Designing a minibinder against shikimate kinase

The target is shikimate kinase from Bacillota.

Target sequence: MPNRANLCLIGFMGSGKTTVGQLLAQKLGWKFSDSDREVELLTGLTIPVLFAYYGEPYFRFLETVVLRDLTARRAHVIATGGGAVLTPANRELLKGSGPVIWLRASPEEIYARTQTSHGRPLLETVARRERIAELLAAREEAYASLCDFALDVGALTPDEVVMRILSWLNGRKRAGKEGVTGCC

Starting binder sequence: MRLSDSEKLEQFREVARYYLQRFRSEEDFRAFYRMALDFVPPSQHEEVERLYRRFLREFRRRRRRRRR

Co-folded model of the target and the binder:
């Protein structure tokens, strides 16, 4: 295997990047890193606090700093924040680091997975569903253009998602970088 | 609510020190510096530049340490 390989997971919140990423790292004998967690460790602040006191542009700056470090490592499964792909520098870093896997979930699945964490009123809940669909639609092109493999995770357990990713990785090594139909 | 200018500068120092040994080239250092100027107030830019030059010298010293 190339001595610079990492594995990068992209996708919207609620797509299972952390759970799948941890299982992937375990199966590969690799380490797992989460860019949002690394920003929090670096600053000693939670992401909501960073947004509230410093603003989104500062968070995006820190996100790029962290991803530059993570993508320079080797034998890491890297889970990224859902908006990381919107920054061109981050896309370049991820693409140069190793295979990029898009864990794709429908707006319905994301809505269901995030519903109880917030406890929103019914009207706000309807607006949240539409907002999720808007945010996903706005990012879909970025996910699709960046990824080497996309996988719909809605009907799959985390273990099934991991097995499909590992199967794709194995087929990729045997075939080289030939045009495989399942790629975005 | 808002953090003071000195608190923002301290954040820059902590971030820079944490990543000093992780940057692989002077170009990475320069990119980090340019990003930092976007978020530190202009009144602090001279101090940011002073810190940048200090960290760059330290980075260069570590690279020379590996030569014979």
């Amino acid at each position: 295997m190339p001595n610079r390989a990492n594995l990068c997971l992209i996708g919207f919140m609620g797509s299972g990047k952390t759970t799948v990423g941890q299982l992937l790292a375990q199966k590969l004998g690799w380490k797992f890193s989460d860019s949002d967690r690394e920003v929090e460790l670096l600053t000693g602040l939670t992401i909501p606090v960073l947004f509230a006191y410093y603003g989104e542009p500062y968070f995006r700056f820190l996100e790029t700093v962290v991803l530059r470090d993570l993508t320079a490592r080797r034998a890491h499964v890297i889970a990224t924040g859902g908006g990381a792909v919107l920054t061109p520098a981050n896309r370049e870093l991820l693409k140069g680091s190793g295979p990029v896997i898009w864990l794709r979930a429908s707006p319905e699945e994301i809505y269901a997975r995030t519903q109880t964490s917030h406890g929103r009123p019914l009207l706000e809940t309807v607006a949240r569903r539409e907002r999720i669909a808007e945010l996903l639609a706005a990012r879909e092109e970025a996910y699709a253009s960046l990824c080497d493999f996309a996988l719909d995770v809605g009907a799959l357990t985390p273990d099934e998602v991991v097995m499909r990713i590992l199967s794709w990785l194995n087929g990729r090594k045997r075939a080289g970088k030939e045009g495989v139909t399942g790629c975005c | 609510m808002r953090l003071s200018d000195s608190e923002k500068l301290e954040q820059f120092r902590e971030v820079a020190r944490y990543y000093l040994q992780r940057f692989r080239s002077e170009e990475d250092f320069r990119a980090f510096y340019r990003m930092a100027l976007d978020f530190v107030p202009p009144s602090q830019h001279e101090e940011v530049e002073r810190l940048y030059r200090r960290f760059l010298r330290e980075f260069r010293r570590r690279r020379r340490r590996r030569r014979r």

Every structure and every change in binding described here is a computed prediction, and none has been measured.

The first design swaps binder tyrosine 19 to leucine, and it ranks higher than the start. The starting binder has no reliably predicted position on the target. With the swap it finds one, and Leu19, in the first helix, rests against the target's Val65. A compact aliphatic side chain probably suits this small hydrophobic partner better than a long ring ending in a hydroxyl. This design becomes the template, the best design so far, on which further swaps are made.

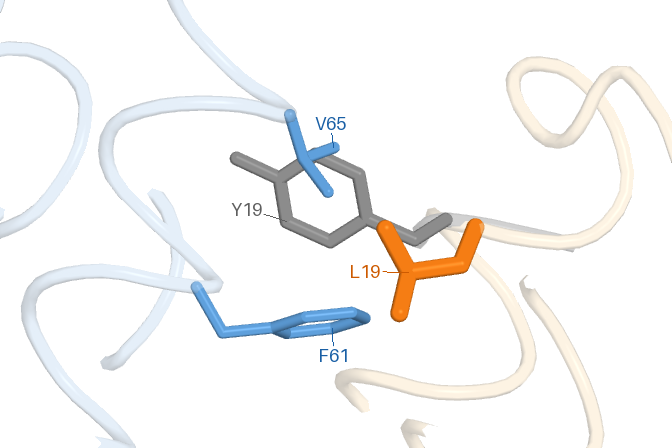
Tyrosine 19 to leucine near target Phe61 and Val65, with the old binder laid onto the new pose, the old side chain in gray, the new one in orange and target residues in blue. Only one of the repeated predictions is pictured each time, with dashes for its possible hydrogen bonds; the text goes by what most predictions agree on, which may be fewer bonds.

Changing methionine 1 to proline, leucine 3 to alanine and glutamate 14 to leucine is expected to enhance affinity. In the binder's opening loop, Pro1 keeps the methionine's contact with target Tyr53, while Ala3 lies against both Tyr53 and Tyr54, where leucine met only Tyr54. In the first helix, Leu14 grazes target Leu42 and Thr43, whereas glutamate had no lasting partner. A smaller residue may let the loop settle closer to the two rings, but the gain cannot be assigned to any one swap. All three enter the template.

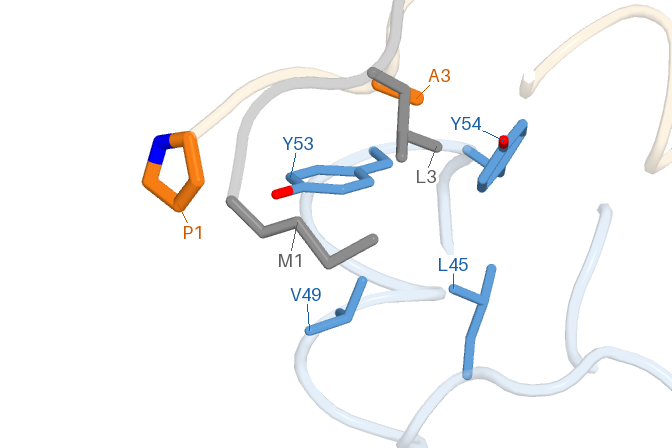
Leucine 3 to alanine and methionine 1 to proline, with target Leu45, Val49, Tyr53 and Tyr54.

A design combining lysine 8 to tryptophan, glutamine 11 to glycine and aspartate 28 to glutamate ranks lower, and the binder can no longer be placed with confidence. In the template's first helix, Lys8 leans on target Tyr54. Gln11 lies against target Thr43, Leu45 and Tyr54, and hydrogen bonds to Tyr58 and the Thr43 backbone. Asp28, in the second helix, forms a salt bridge with target Arg68. Glycine can replace none of glutamine's side-chain contacts, which makes it a plausible cause, though the swaps are not separated here. The template stays.

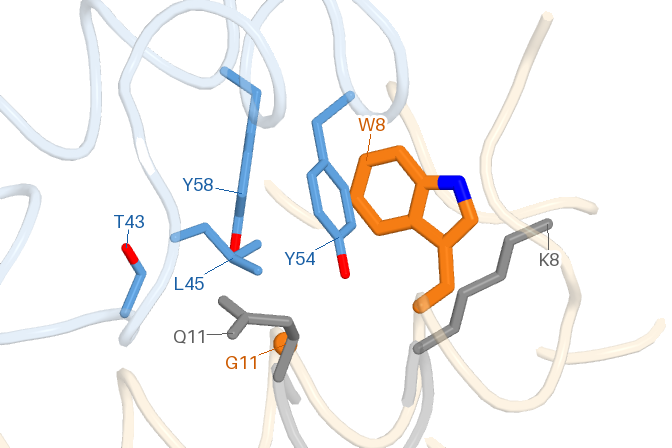
Glutamine 11 to glycine and lysine 8 to tryptophan, with target Thr43, Leu45, Tyr54 and Tyr58.

Swapping phenylalanine 32 to tyrosine leaves the ranking essentially unchanged. Either ring extends from the binder's second helix to meet target Tyr58 and Phe61. The added hydroxyl finds no hydrogen-bond partner on the target and seems to be merely tolerated. The template keeps Phe32.

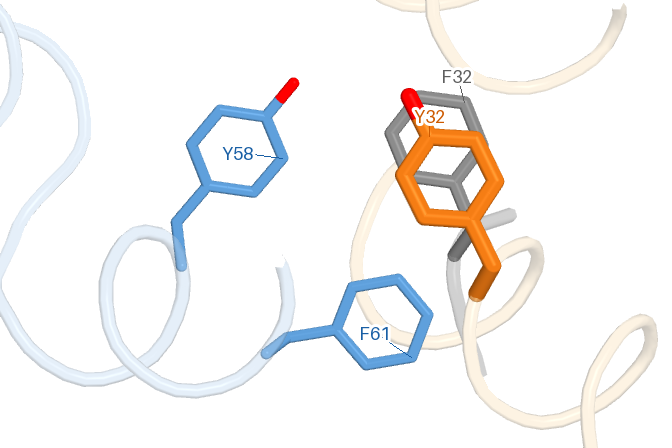
Phenylalanine 32 to tyrosine, with target Tyr58 and Phe61.

Glutamine 11 to alanine, together with methionine 35 to aspartate, is expected to reduce affinity. The binder's placement again becomes uncertain. Alanine is too short to reproduce the contacts of Gln11 and has no side-chain group for hydrogen bonding. Aspartate puts a charge in the second helix where Met35 lay against target Tyr58 and Phe61. Either change could be responsible, and the pair is set aside.

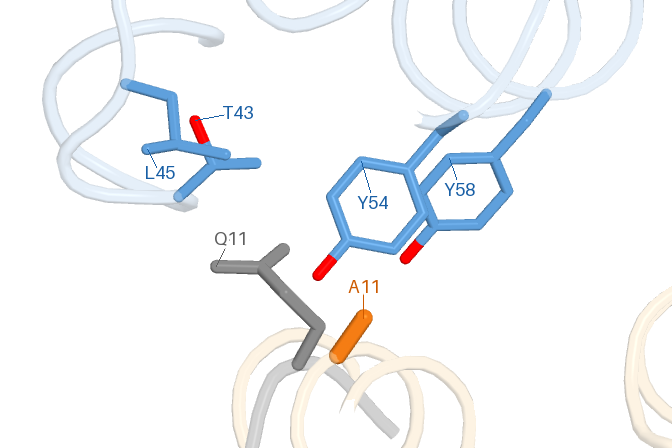
Glutamine 11 to alanine, with target Thr43, Leu45, Tyr54 and Tyr58.

The next design takes arginine 2 to tyrosine, arginine 22 to tyrosine and methionine 35 to lysine, and it ranks below the template. Tyr2 only skims target Ala52 and Tyr53, little more than arginine did. In the loop after the first helix, Tyr22 still touches target Asp69 but cannot make arginine's salt bridge. Lys35 keeps target Phe61 and loses Tyr58. Elsewhere, binder Phe39 gains contact with target Pro57 and Phe61, while the bridge from Asp28 to target Arg68 breaks. The lost charge pairing may outweigh the new packing. None of these swaps is kept.

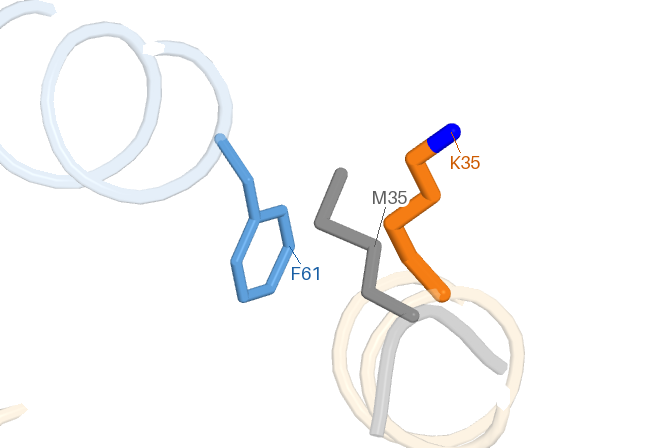
Methionine 35 to lysine beside target Phe61, with the old binder laid onto the new pose.

With glutamine 11 to methionine and alanine 31 to tyrosine, the design ranks about level with the template. Met11 gives up glutamine's hydrogen bonds but still fits against target Thr43, Tyr54 and Tyr58. In the second helix, Tyr31 reaches target Thr64 and Arg68, where alanine just brushed Phe61. Binder Glu7 also gains a hydrogen bond to target Tyr53, and Ala36 meets Phe61. A side chain of similar length may be enough at position 11, or these gains may mask a loss. The template is unchanged.

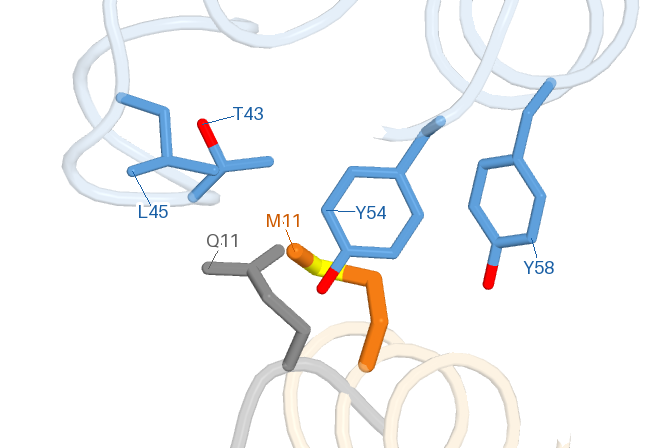
Glutamine 11 to methionine, with target Thr43, Leu45, Tyr54 and Tyr58.

Arginine 24 to isoleucine ranks higher. This residue sits in the loop between the binder's first two helices, where arginine made only glancing contact with target Asp69. Isoleucine sits firmly against it. An arginine near an aspartate looks attractive, but this one formed no salt bridge, and a shorter, less flexible side chain probably fits the spot at lower cost. Ile24 joins the template.

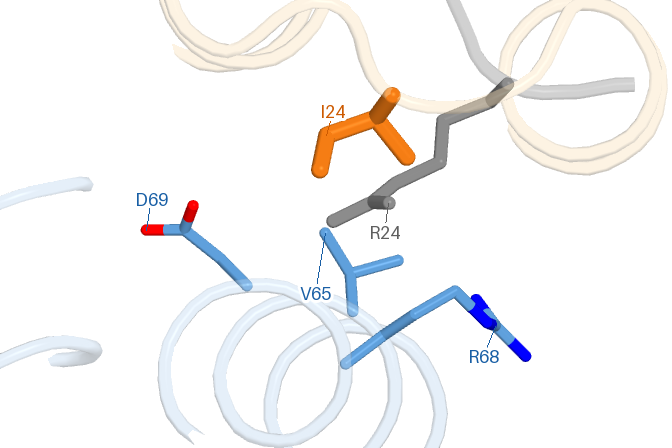
Arginine 24 to isoleucine, with target Val65, Arg68 and Asp69.

Pairing glutamine 11 to glycine with isoleucine 24 to phenylalanine is expected to reduce affinity sharply. No dependable binding arrangement emerges. Glycine removes the side chain that met target Thr43, Tyr54 and Tyr58, and a bulky ring replaces the isoleucine beside target Asp69. The cost of the phenylalanine cannot be read separately, and both swaps are dropped.

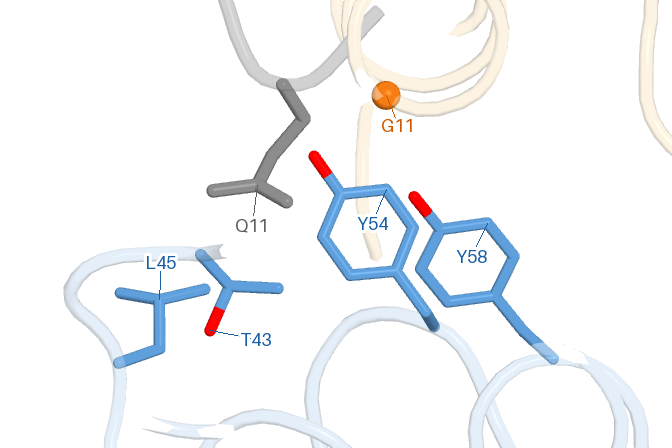
Glutamine 11 to glycine, with target Thr43, Leu45, Tyr54 and Tyr58.

Alanine 31 to glycine gives a lower-ranking design. In the current template, the alanine's methyl group rests on target Phe61, which glycine hardly reaches. Farther away, binder Gln11 moves against target Tyr58 but loses its bond to the Thr43 backbone, Ala3 leaves target Tyr54, and Tyr18 leaves target Val65. Glycine also tends to destabilize helices, so the swap may both remove a small hydrophobic contact and loosen the second helix. Ala31 stays.

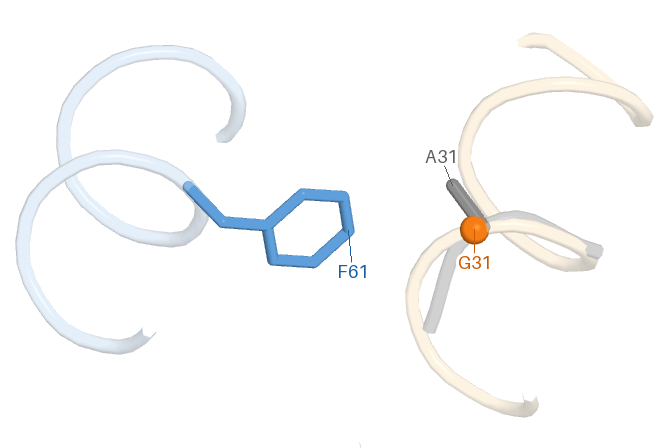
Alanine 31 to glycine, with target Phe61.

Methionine 35 to aspartate, now made alone, is expected to enhance affinity. Asp35 retains contact with target Phe61 and gives up Tyr58, which hardly explains a gain. The changes elsewhere say more. Binder Ala3 forms a backbone-to-backbone hydrogen bond with target Tyr53, Tyr18 hydrogen bonds to target Glu38, and Gln11 settles against Tyr58. In exchange, Ala3 no longer packs against Tyr53, Tyr18 leaves Val65, and Gln11 loses its bond to Thr43. The shorter side chain may allow the binder to reseat. The result also points to Ala11 as the likelier problem in the earlier pairing, although that template lacked Ile24. Asp35 is carried forward.

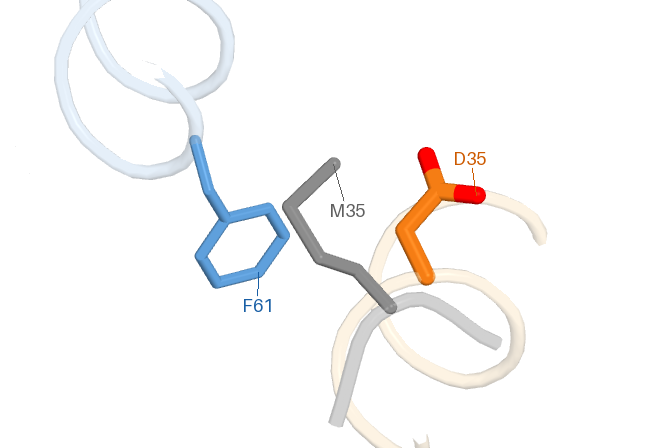
Methionine 35 to aspartate beside target Phe61, with the old binder laid onto the new pose.

The ranking falls when valine 40 is swapped to leucine. Neither residue, in the loop after the second helix, makes lasting contact with the target, so the effect is presumably indirect. Neighboring Phe39 loses target Pro57, and binder Val15 trades target Leu42 and Leu62 for Val65, while Leu14 picks up Leu42. The larger side chain may disturb the binder's own packing and shift its binding face. The template keeps Val40.

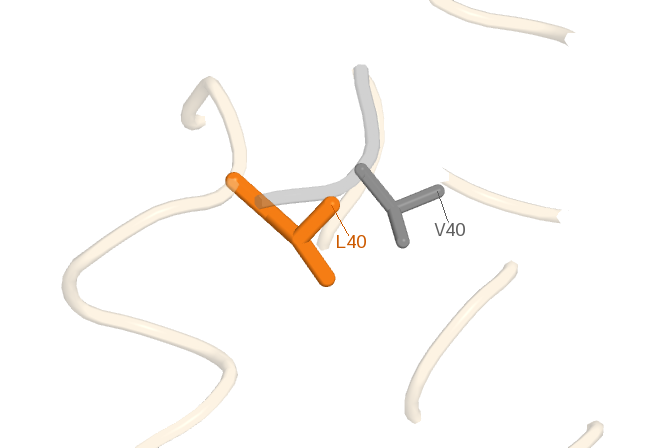
Valine 40 to leucine, with no target residue close enough to be drawn.

A design with alanine 3 to glycine ranks far lower. Ala3 holds the backbone hydrogen bond to target Tyr53 and nestles against Tyr54, but Gly3 only grazes the two. Binder Gln11 loses both its packing and its hydrogen bond with target Tyr58, and Tyr18 loses its bond to target Glu38. New contacts from binder Arg2 to target Leu45 and Val49, and from Lys8 to Tyr54, do not compensate. Glycine has the same backbone bonding groups as alanine, so the likely causes are the missing methyl and a more flexible loop. Ala3 remains.

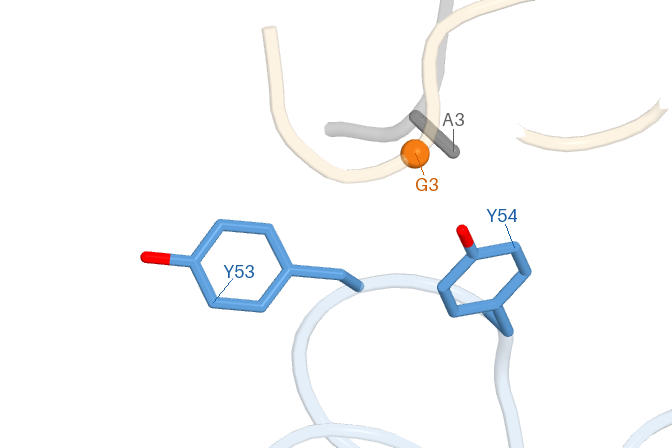
Alanine 3 to glycine, with target Tyr53 and Tyr54.

On its own, glutamine 11 to glycine is expected to reduce affinity greatly. Gln11 lies against target Tyr54 and Tyr58 and hydrogen bonds to the latter, while glycine keeps just a trace of contact with Tyr58. Binder Val15 again trades target Leu42 and Leu62 for Val65, and the bond from Tyr18 to target Glu38 disappears, although Glu7 gains one to target Tyr53. This swap probably accounts for much of the loss in both earlier designs that contained it. Since alanine also appeared in a lower-ranking design and methionine in a level one, filling this space seems to matter most. Gln11 is retained.

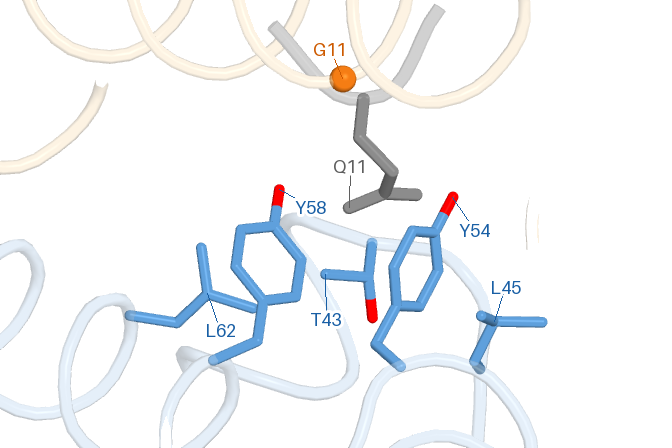
Glutamine 11 to glycine, with target Thr43, Leu45, Tyr54, Tyr58 and Leu62.

Lysine 8 to tryptophan, combined with glutamate 49 to arginine, ranks higher. Lys8 by now only brushes target Tyr54, whereas the broad ring of Trp8 covers both Tyr54 and Tyr58. Nearby, binder Ala3 regains its packing against target Tyr53, and Glu7 both touches and hydrogen bonds to that tyrosine. Position 49, in the third helix, has no steady partner on the target before or after. The contacts therefore favor tryptophan as the explanation, though an indirect or electrostatic contribution from Arg49 cannot be excluded. Both swaps are kept.

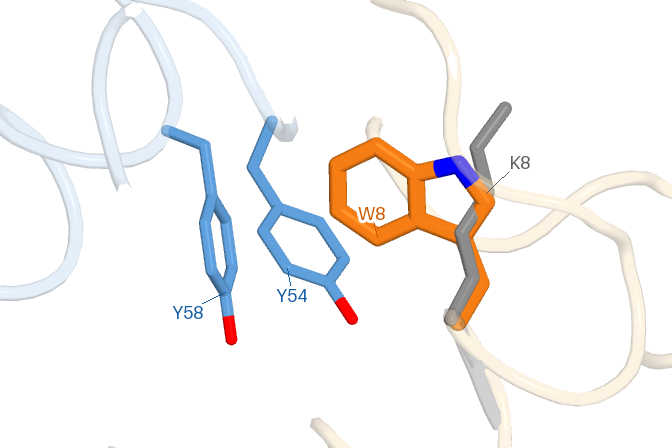
Lysine 8 to tryptophan, with target Tyr54 and Tyr58.

This is the best design overall. It ranks far higher than the start and has a confidently predicted interface, carrying Pro1, Ala3, Trp8, Leu14, Leu19, Ile24, Asp35 and Arg49 as its changes.

Final binder sequence: PRASDSEWLEQFRLVARYLLQRFISEEDFRAFYRDALDFVPPSQHEEVRRLYRRFLREFRRRRRRRRR

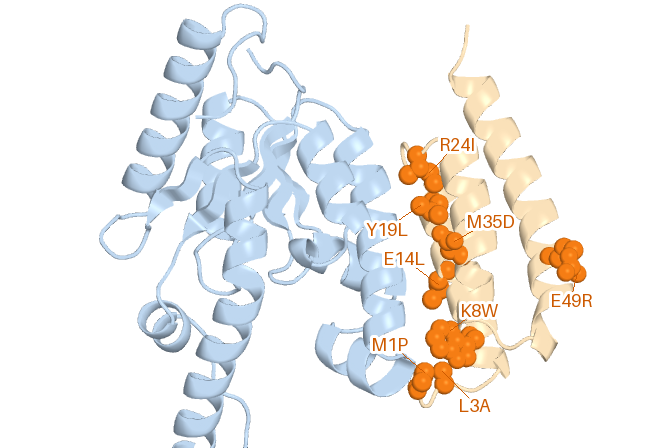
The whole final complex, with the target in pale blue, the binder in pale orange and the side chains that differ from the start as orange spheres.

The predictions favor a binder that covers the target's aromatic patch of Tyr53, Tyr54, Tyr58 and Phe61. At the three tyrosines, they favor a small residue with a methyl group at binder position 3, backbone hydrogen bonds from positions 2 and 3 to Tyr53, and a long side chain at 11, with glutamine adding a bond to Tyr58. A large aromatic at 8 probably helps when Gln11 is present. Target Phe61 is met by the binder's Phe32, Asp35, Ala36 and Phe39. Position 32 accepts either phenylalanine or tyrosine, and short aspartate is preferred to methionine at 35.

Along the rest of the face, the predictions favor leucine at binder position 19 against target Val65 and isoleucine at 24 against target Asp69. The best design also places Val15 and Tyr18 against target Leu42, bonds Tyr18 to target Glu38, keeps Arg22 beside Asp69 and pairs Asp28 with target Arg68, though none of these was tested alone. The changes to avoid, by these predictions, are glycine at 3 or 11 above all, then glycine at 31, probably alanine at 11, and leucine in place of valine at 40.